The target is an Lrp/AsnC family transcriptional regulator from Anaeromyxobacter.

Target sequence: MARTPWNLDEIDLKILKFLQVNNRISNQELAGKIGLSPPACLARCRRLREQGVIKGDVSLVDPAALGYSVFVLMRIALERPREDLLAAFEKKVRDLPEVLQCWTVTGDVDFVLLVCAASIEDYQRFARTVVAAEHNIKSYASDVILSTTKSSFALPIP

Starting nanobody (VHH), numbered sequentially along the chain: EVQLVESGGGLVQPGGSLRLSCTTSTSLYGLDVMGWYRQAPGKQRELVASIDLDGSTMYADSMKGRFTISRDNARNTVFLEMNNLTTEDTAVYYCNAERKLRDGTYDVYWGQGTQVTVSS

Here is the predicted structure of the unmutated complex.
Amino acid sequence: MARTPWNLDEIDLKILKFLQVNNRISNQELAGKIGLSPPACLARCRRLREQGVIKGDVSLVDPAALGYSVFVLMRIALERPREDLLAAFEKKVRDLPEVLQCWTVTGDVDFVLLVCAASIEDYQRFARTVVAAEHNIKSYASDVILSTTKSSFALPIP
Amino acid sequence: EVQLVESGGGLVQPGGSLRLSCTTSTSLYGLDVMGWYRQAPGKQRELVASIDLDGSTMYADSMKGRFTISRDNARNTVFLEMNNLTTEDTAVYYCNAERKLRDGTYDVYWGQGTQVTVSS
Repeated sequence: MARTPWNLDEIDLKILKFLQVNNRISNQELAGKIGLSPPACLARCRRLREQGVIKGDVSLVDPAALGYSVFVLMRIALERPREDLLAAFEKKVRDLPEVLQCWTVTGDVDFVLLVCAASIEDYQRFARTVVAAEHNIKSYASDVILSTTKSSFALPIP
Repeated sequence: EVQLVESGGGLVQPGGSLRLSCTTSTSLYGLDVMGWYRQAPGKQRELVASIDLDGSTMYADSMKGRFTISRDNARNTVFLEMNNLTTEDTAVYYCNAERKLRDGTYDVYWGQGTQVTVSS
């Protein structure tokens, strides 16, 4: 891809590479690894955040510590996938804390949701909430995630 | 292809009781989940109760103890017994069915709704 909306240089790419795997690295240590003074490193990191290249900083929590033992991919097909009805569903989903991700997709379904729950019974209750809230559902399927081989938010850095 | 017809709604005094019926166009043995939902004016539709093919039930917390869902397989009918009704129970009540396909997909069906009004 020859199009980048941000004029990222080699140092910017190194910063992103380190921060994607360890966001708690000190500015002093990061500066040393990329070959900048600490003030220059700080200025670059601030610019990357101000420009929106770094979209945010969060902690990843072990779901088991909070009692979440069930993860489900819920696939939803609408009866009529009109633009206004898709937008209405998307708005409702944003307010559902059990929904960790929601994608509008091509193919046989319109949405795929990643849902967390404490139990299968709790997931079933959640699914009833979705069915209640969206009259336009034609069908849905629930793929219970049995194991996770890989979960990464790190993008490949060129 | 699956039609659901609700009946039994109407006007009732506070503290009263109603029994809603939902008759299906196909055998209840072919429908994995039957349920009742309701929608009051200006509010979101909400689950009232559901019953699985094996008889397992689920109730919304606010309906527990006052409402009972049941099924009569011989008559292809699902019932909602509603007791100790209050004005807050005024809503359109909808029958819902889900049919599990061989690939694990659930097809979802709705009835037309029946009005329940609780007022003195």

Every structure and binding outcome below came from computation, and none from experiment.

## Step 1: S50E

The binder's S50, in CDR2, only grazed R128 on a helix of the target. Our model estimated that S50E greatly diminished binding, and the starting design remained the parent. The mutant could not be placed on the target with confidence, so its contacts were unknown. Glutamate might seem a natural partner for arginine, but it may have been too long for the space that serine occupied.

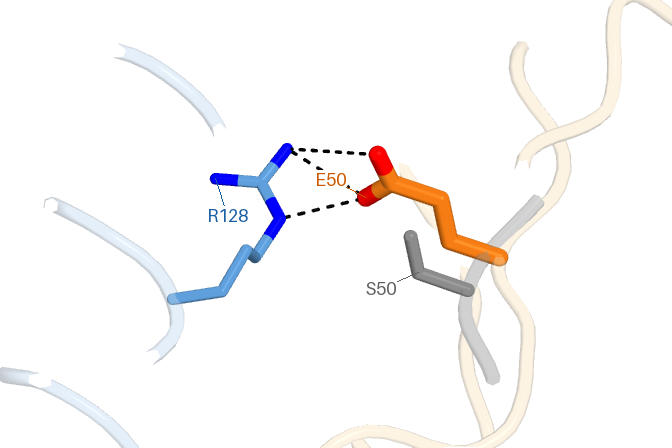
S50E beside the target's R128, with the old side chain in gray, the new one in orange and target residues in blue. Here and below, any dashes link polar atoms that lie close in one sampled model; the text goes by what most predictions agree on, which may be fewer bonds.

## Step 2: D107N

In CDR3, D107 lay in faint contact with K138 and S139 on a target strand. For the binder carrying D107N, association was predicted to be favored over the parent, and this mutant became the new parent.

Asparagine made the same faint contacts. Elsewhere, the binder's R45 lost its hydrogen bond and packing with the target's H135, and the binder's V108 lost its packing against K138. These changes did not explain the gain, although shedding a negative charge may have helped.

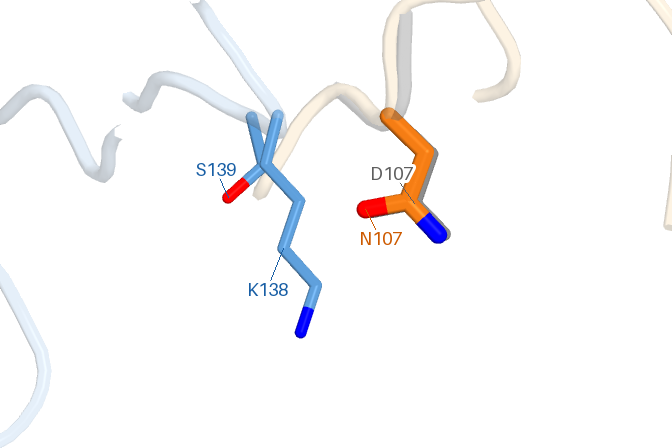
D107N with the target's K138 and S139.

## Step 3: G104N

G104, also in CDR3, brushed the target's Y140 and A141. Bearing the G104N substitution, the binder was predicted to bind with about the same strength, and the parent was kept. Asparagine formed backbone and side-chain hydrogen bonds to the backbone of the target's S142, and the binder's R45 again touched the target's H135. New hydrogen bonds often bring little net gain, because they replace bonds to water.

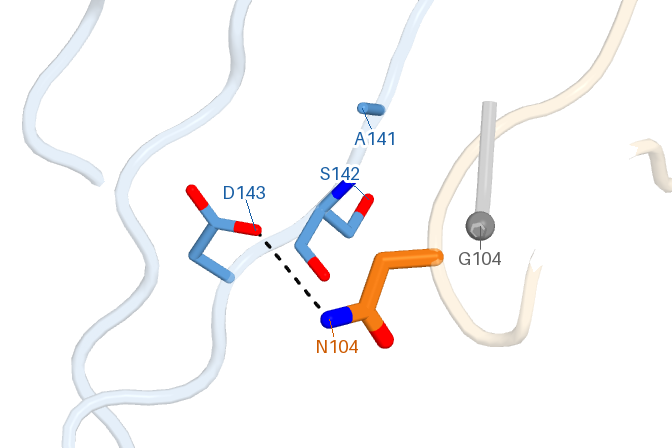
G104N with the target's A141, S142 and D143.

## Step 4: Y106W

The CDR3 residue Y106 rested against the target's Y140, and their backbones were hydrogen bonded. When Y106W was introduced into the parent, predicted binding was sharply weakened, and the mutation was dropped.

Tryptophan kept both interactions, and the binder's R45 regained contact with the target's H135. In CDR2, however, M58 lost the target's Q124, and Y59 lost its backbone hydrogen bond to the target's R125. The larger ring may have shifted the binder enough to loosen its hold on the helix.

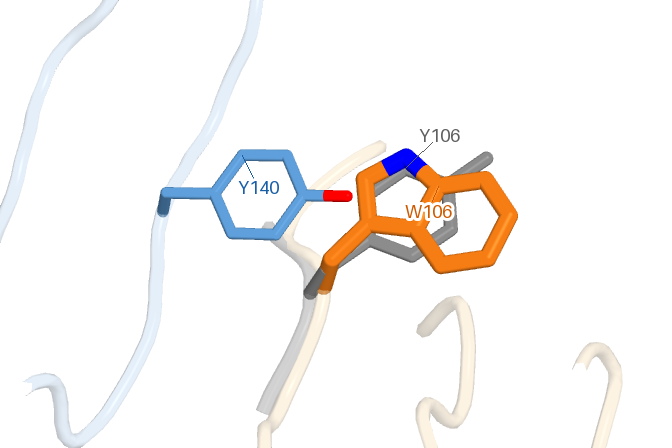
Y106W with the target's Y140.

## Step 5: E98Q

E98, in CDR3, lay against the target's Y140 and hydrogen bonded to it. Its salt bridge to the target's R128, seen in the starting design, was absent in the parent. Our model estimated that E98Q boosted binding, so the parent became D107N/E98Q.

Glutamine preserved both interactions with Y140, and the binder's R45 returned to the target's H135. Burying a charge without a steady partner is costly, and the amide probably supplied the same shape and hydrogen bonding without that cost.

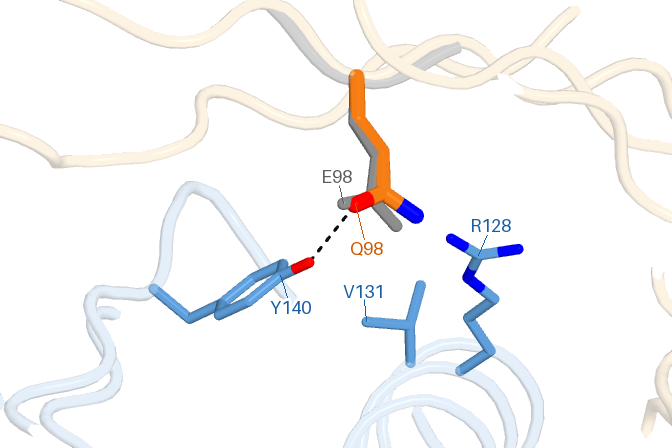
E98Q with the target's R128, V131 and Y140.

## Step 6: Y106H

The binder's Y106 still met the target's Y140 through both packing and a backbone hydrogen bond. For the binder carrying Y106H, predicted association was on par with the parent, which stayed in place. Histidine retained both interactions. Taken with the tryptophan result, this suggested that the position accepted a single aromatic ring but had little room for a larger system.

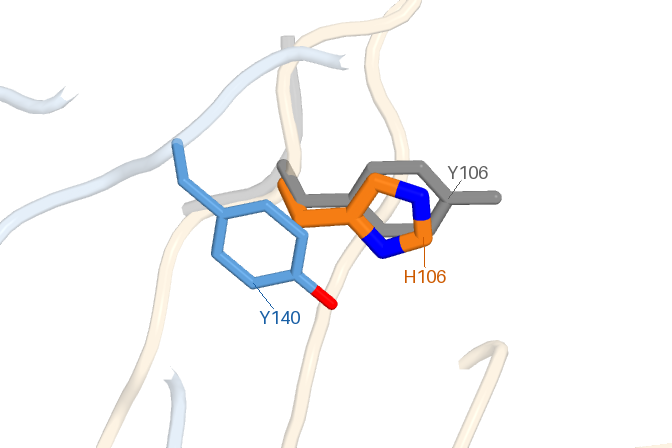
Y106H with the target's Y140.

## Step 7: Q98R

The binder's Q98 touched the target's Y140 and shared a hydrogen bond with it. Bearing the Q98R substitution, the binder was predicted to bind far less strongly, so glutamine stayed. Arginine kept those interactions and also reached the target's R128 and A132. This put its positive charge close to that of R128, and the repulsion probably outweighed the extra packing.

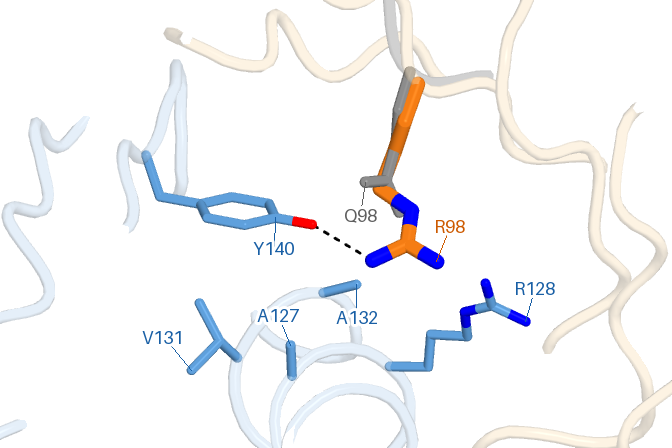
Q98R with the target's A127, R128, V131, A132 and Y140.

## Step 8: N107T

N107 of the binder only skimmed the target's K138 and S139. When N107T was introduced, predicted binding was left essentially unchanged, and the parent was retained. Threonine touched the same residues just as lightly. Since two differently shaped neutral residues fared alike, the earlier gain here more likely came from removing aspartate than from anything particular to asparagine.

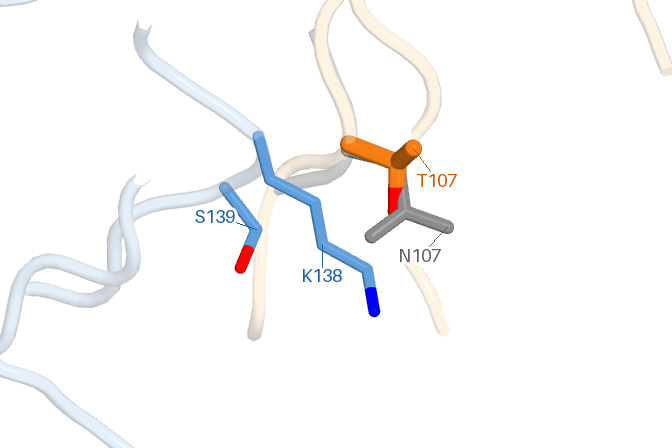
N107T with the target's K138 and S139.

## Step 9: V108G

V108, in CDR3, made a backbone hydrogen bond with the target's K138 and leaned its side chain on the target's Y140. Our model estimated that V108G diminished binding, and it was not carried forward.

The backbone bond survived, but the packing disappeared, as did the hydrogen bond from the binder's Q98 to Y140. Valine had probably filled a hydrophobic space and helped hold the neighboring groups in position, which glycine could not do.

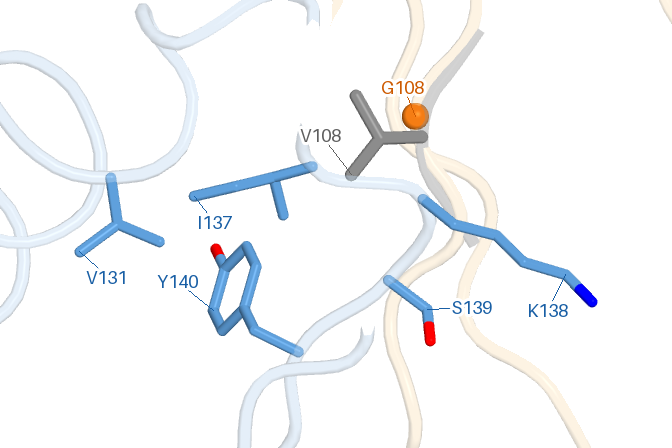
V108G with the target's V131, I137, K138, S139 and Y140.

## Step 10: Q98Y

In the parent, Q98 provided a hydrogen bond and close contact to the target's Y140. For the binder carrying Q98Y, association was predicted to be strongly disfavored, and the parent did not change.

Tyrosine pressed against the target's V131 and Y140 but lost the hydrogen bond, while the binder's V108 also met V131. The binder's Y37 lost its hydrogen bond to the backbone of the target's R128, and the binder's M58 came away from Q124 and R125. The bulky ring seemed to wedge the binder off the helix.

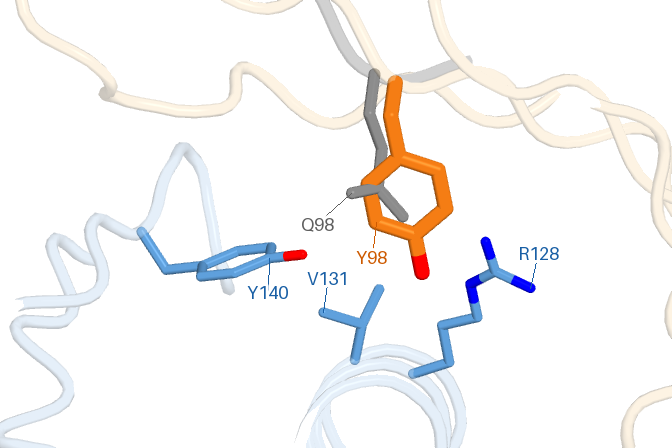
Q98Y with the target's R128, V131 and Y140.

## Step 11: V108I

The binder's V108 sat against the target's Y140, with its backbone bonded to the target's K138. Bearing the V108I substitution, the binder was predicted to bind more strongly, and the parent became D107N/E98Q/V108I.

Isoleucine kept both interactions and extended to A132 on the target helix. The order of glycine, valine and isoleucine suggested that binding benefited from filling the hydrophobic space between helix and strand.

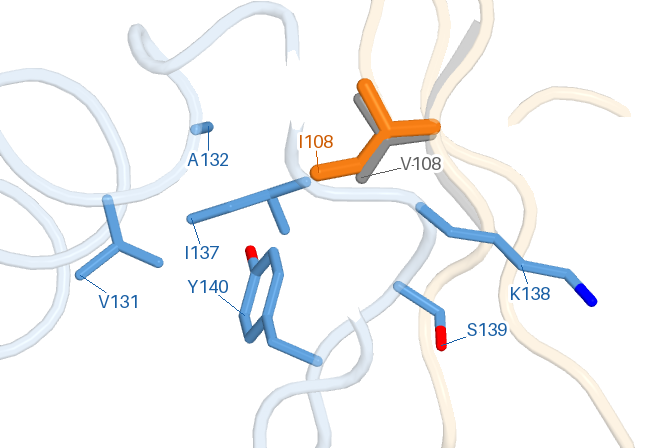
V108I with the target's V131, A132, I137, K138, S139 and Y140.

## Step 12: Y59L

Y59, in CDR2, used its backbone to hydrogen bond with the target's R125. When Y59L was introduced, predicted binding stayed about the same, and the mutation was not adopted. Leucine kept only a glancing contact with R125. Neither the aromatic ring nor that hydrogen bond appeared to contribute much by itself.

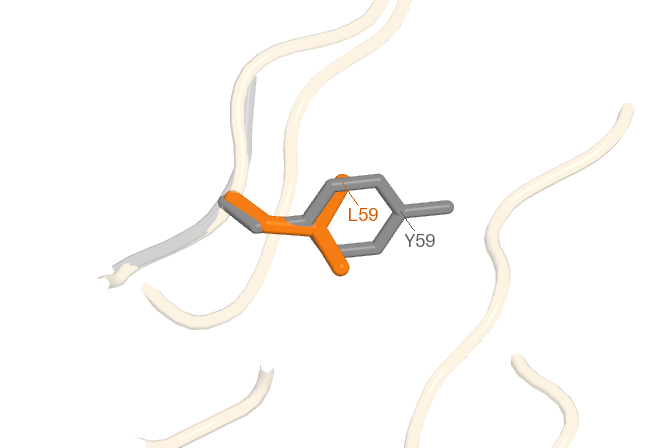
Y59L, with no target residue close enough to be drawn.

## Step 13: S56K

S56, in CDR2, had no consistent contact with the target. Our model estimated that S56K made little difference to binding, and the parent was kept. Lysine found no lasting partner either. The side chain probably faced solvent, where added length and charge were easily accommodated.

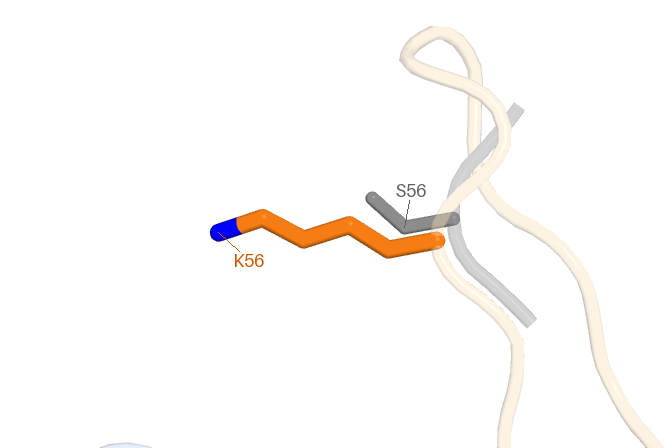
S56K, with no target residue near enough to be shown.

## Step 14: G104P

The binder's G104 lay at the fringe of the target's Y140 and A141. For the binder carrying G104P, predicted association was heavily disfavored relative to the parent, so glycine remained. Proline gained contact with the target's S142, which did not account for the loss. Its ring restricts the backbone and removes the amide hydrogen, so it may have distorted CDR3 near the target strand.

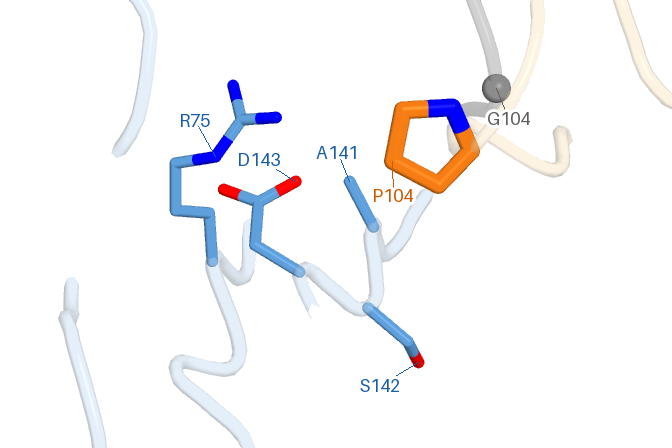
G104P with the target's R75, A141, S142 and D143.

## Step 15: G104I

The next mutation again replaced G104, with its slight contact to the target's Y140 and A141. Bearing the G104I substitution, the binder was predicted to bind much less strongly, and the parent stood.

Isoleucine lay against the target's S142 and D143, while the binder's framework Y37 lost contact with the target's A132. A hydrophobic group was a poor match for these polar neighbors, and branching next to the backbone may also have strained the loop.

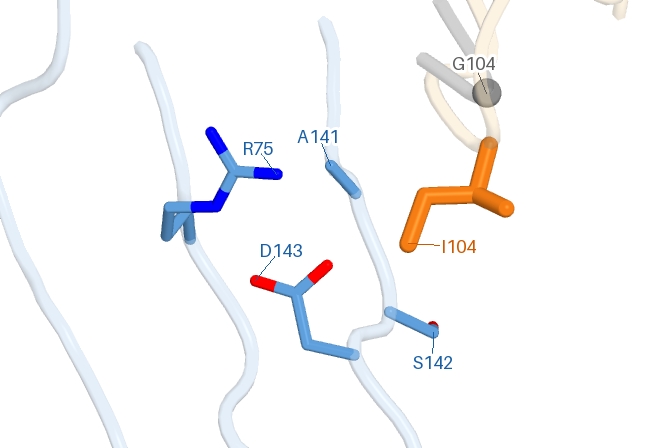
G104I with the target's R75, A141, S142 and D143.

## Step 16: G104Q

G104 in the parent still made only marginal contact with the target's Y140 and A141. When G104Q was introduced, predicted binding was essentially unaltered, and the parent was retained. Glutamine grazed the same residues. Glycine was thus not essential: both flexible, polar amides were tolerated, whereas the nonpolar, more constraining proline and isoleucine were not.

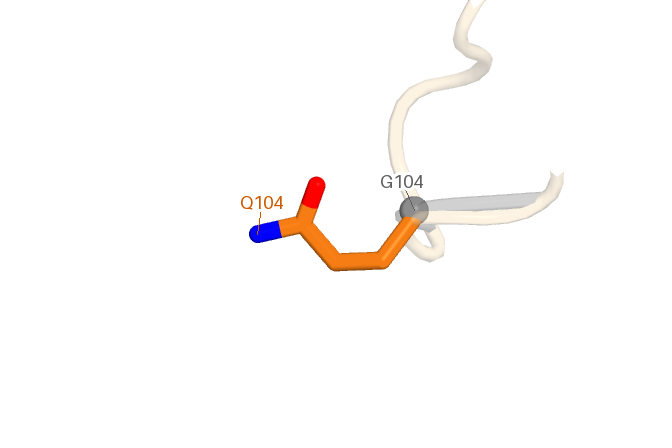
G104Q, with no target residue within drawing range.

## Step 17: S50H

In this parent, the binder's S50 formed a hydrogen bond with the target's R128. Our model estimated that S50H severely diminished binding, so serine stayed.

Histidine touched R128 without hydrogen bonding to it. The binder's M58 lost the target's Q124 and R128, and the binder's Q98 lost its packing against the target's Y140. As both glutamate and histidine fared badly, the likeliest explanation was a site too tight for larger side chains.

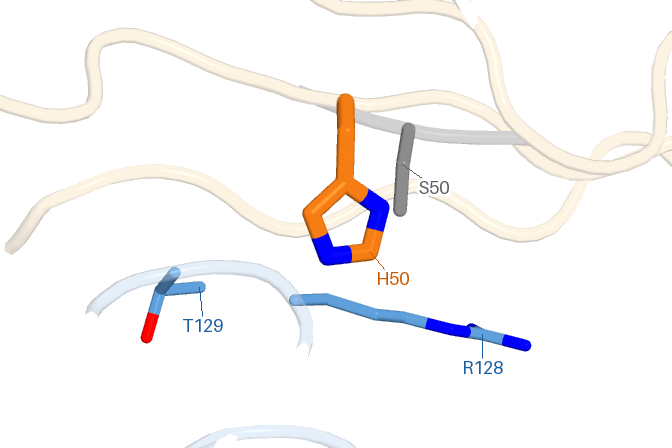
S50H with the target's R128 and T129.

## Step 18: D52M

D52, in CDR2, formed a salt bridge with the target's R128. For the binder carrying D52M, association was predicted to be disfavored, and the mutation was discarded. Methionine lay alongside R128 but could not pair with its charge, and the binder's V33, in CDR1, lost contact with that arginine. Nonpolar packing apparently could not replace the salt bridge.

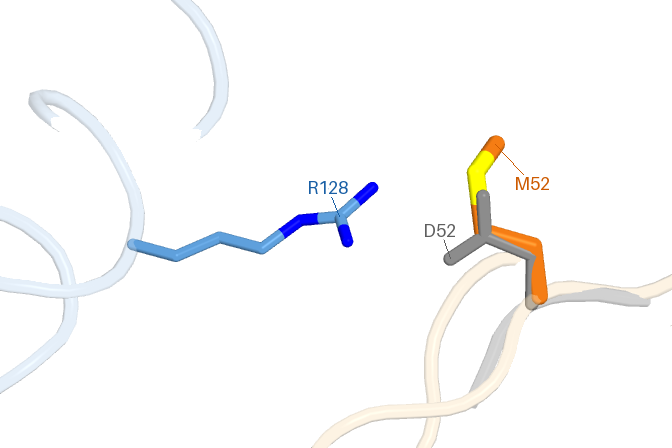
D52M with the target's R128.

## The best design and what the target wants

The best design carried E98Q/D107N/V108I and was predicted, with a confidently modelled interface, to bind far better than the starting nanobody.

Its sequence: EVQLVESGGGLVQPGGSLRLSCTTSTSLYGLDVMGWYRQAPGKQRELVASIDLDGSTMYADSMKGRFTISRDNARNTVFLEMNNLTTEDTAVYYCNAQRKLRDGTYNIYWGQGTQVTVSS

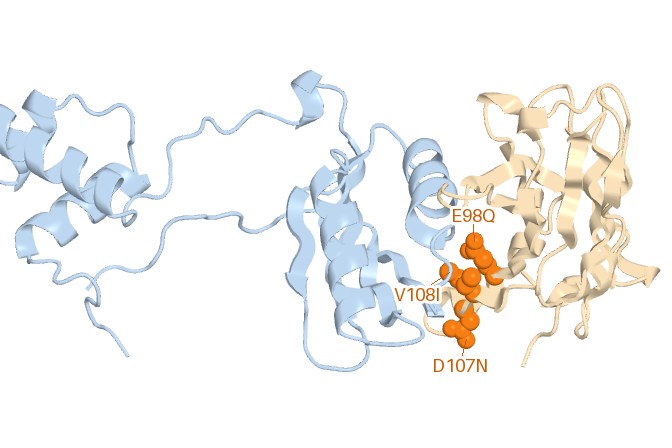
The whole final complex, with the target in pale blue, the binder in pale orange and the side chains that differ from the start as orange spheres.

The predictions favored a binder that held both a helix and a strand of the target. On the helix, the target's R128 was the focus. It was best served by a small hydrogen-bonding serine at binder position 50 and an acidic aspartate at 52, supported by V33, Y37 and M58. M58 also covered the target's Q124 and R125, while the framework residues Y37, R45, L47 and W110 covered the target's T129, A132, A133 and H135.

On the strand, binder positions 106 and 108 bonded backbone to backbone with the target's Y140 and K138. Around Y140, the predictions favored neutral glutamine at 98, tyrosine or histidine at 106, and hydrophobic isoleucine at 108. Neutral polar residues were preferred at 107, while 56 and 59 tolerated the replacements tried.

The predictions argued against larger side chains at 50, loss of the acid at 52, charge or bulk at 98, proline or isoleucine at 104, tryptophan at 106, aspartate at 107 and glycine at 108. Overall, they favored modest changes that removed an unpaired charge or filled a small space while preserving the hold on both helix and strand.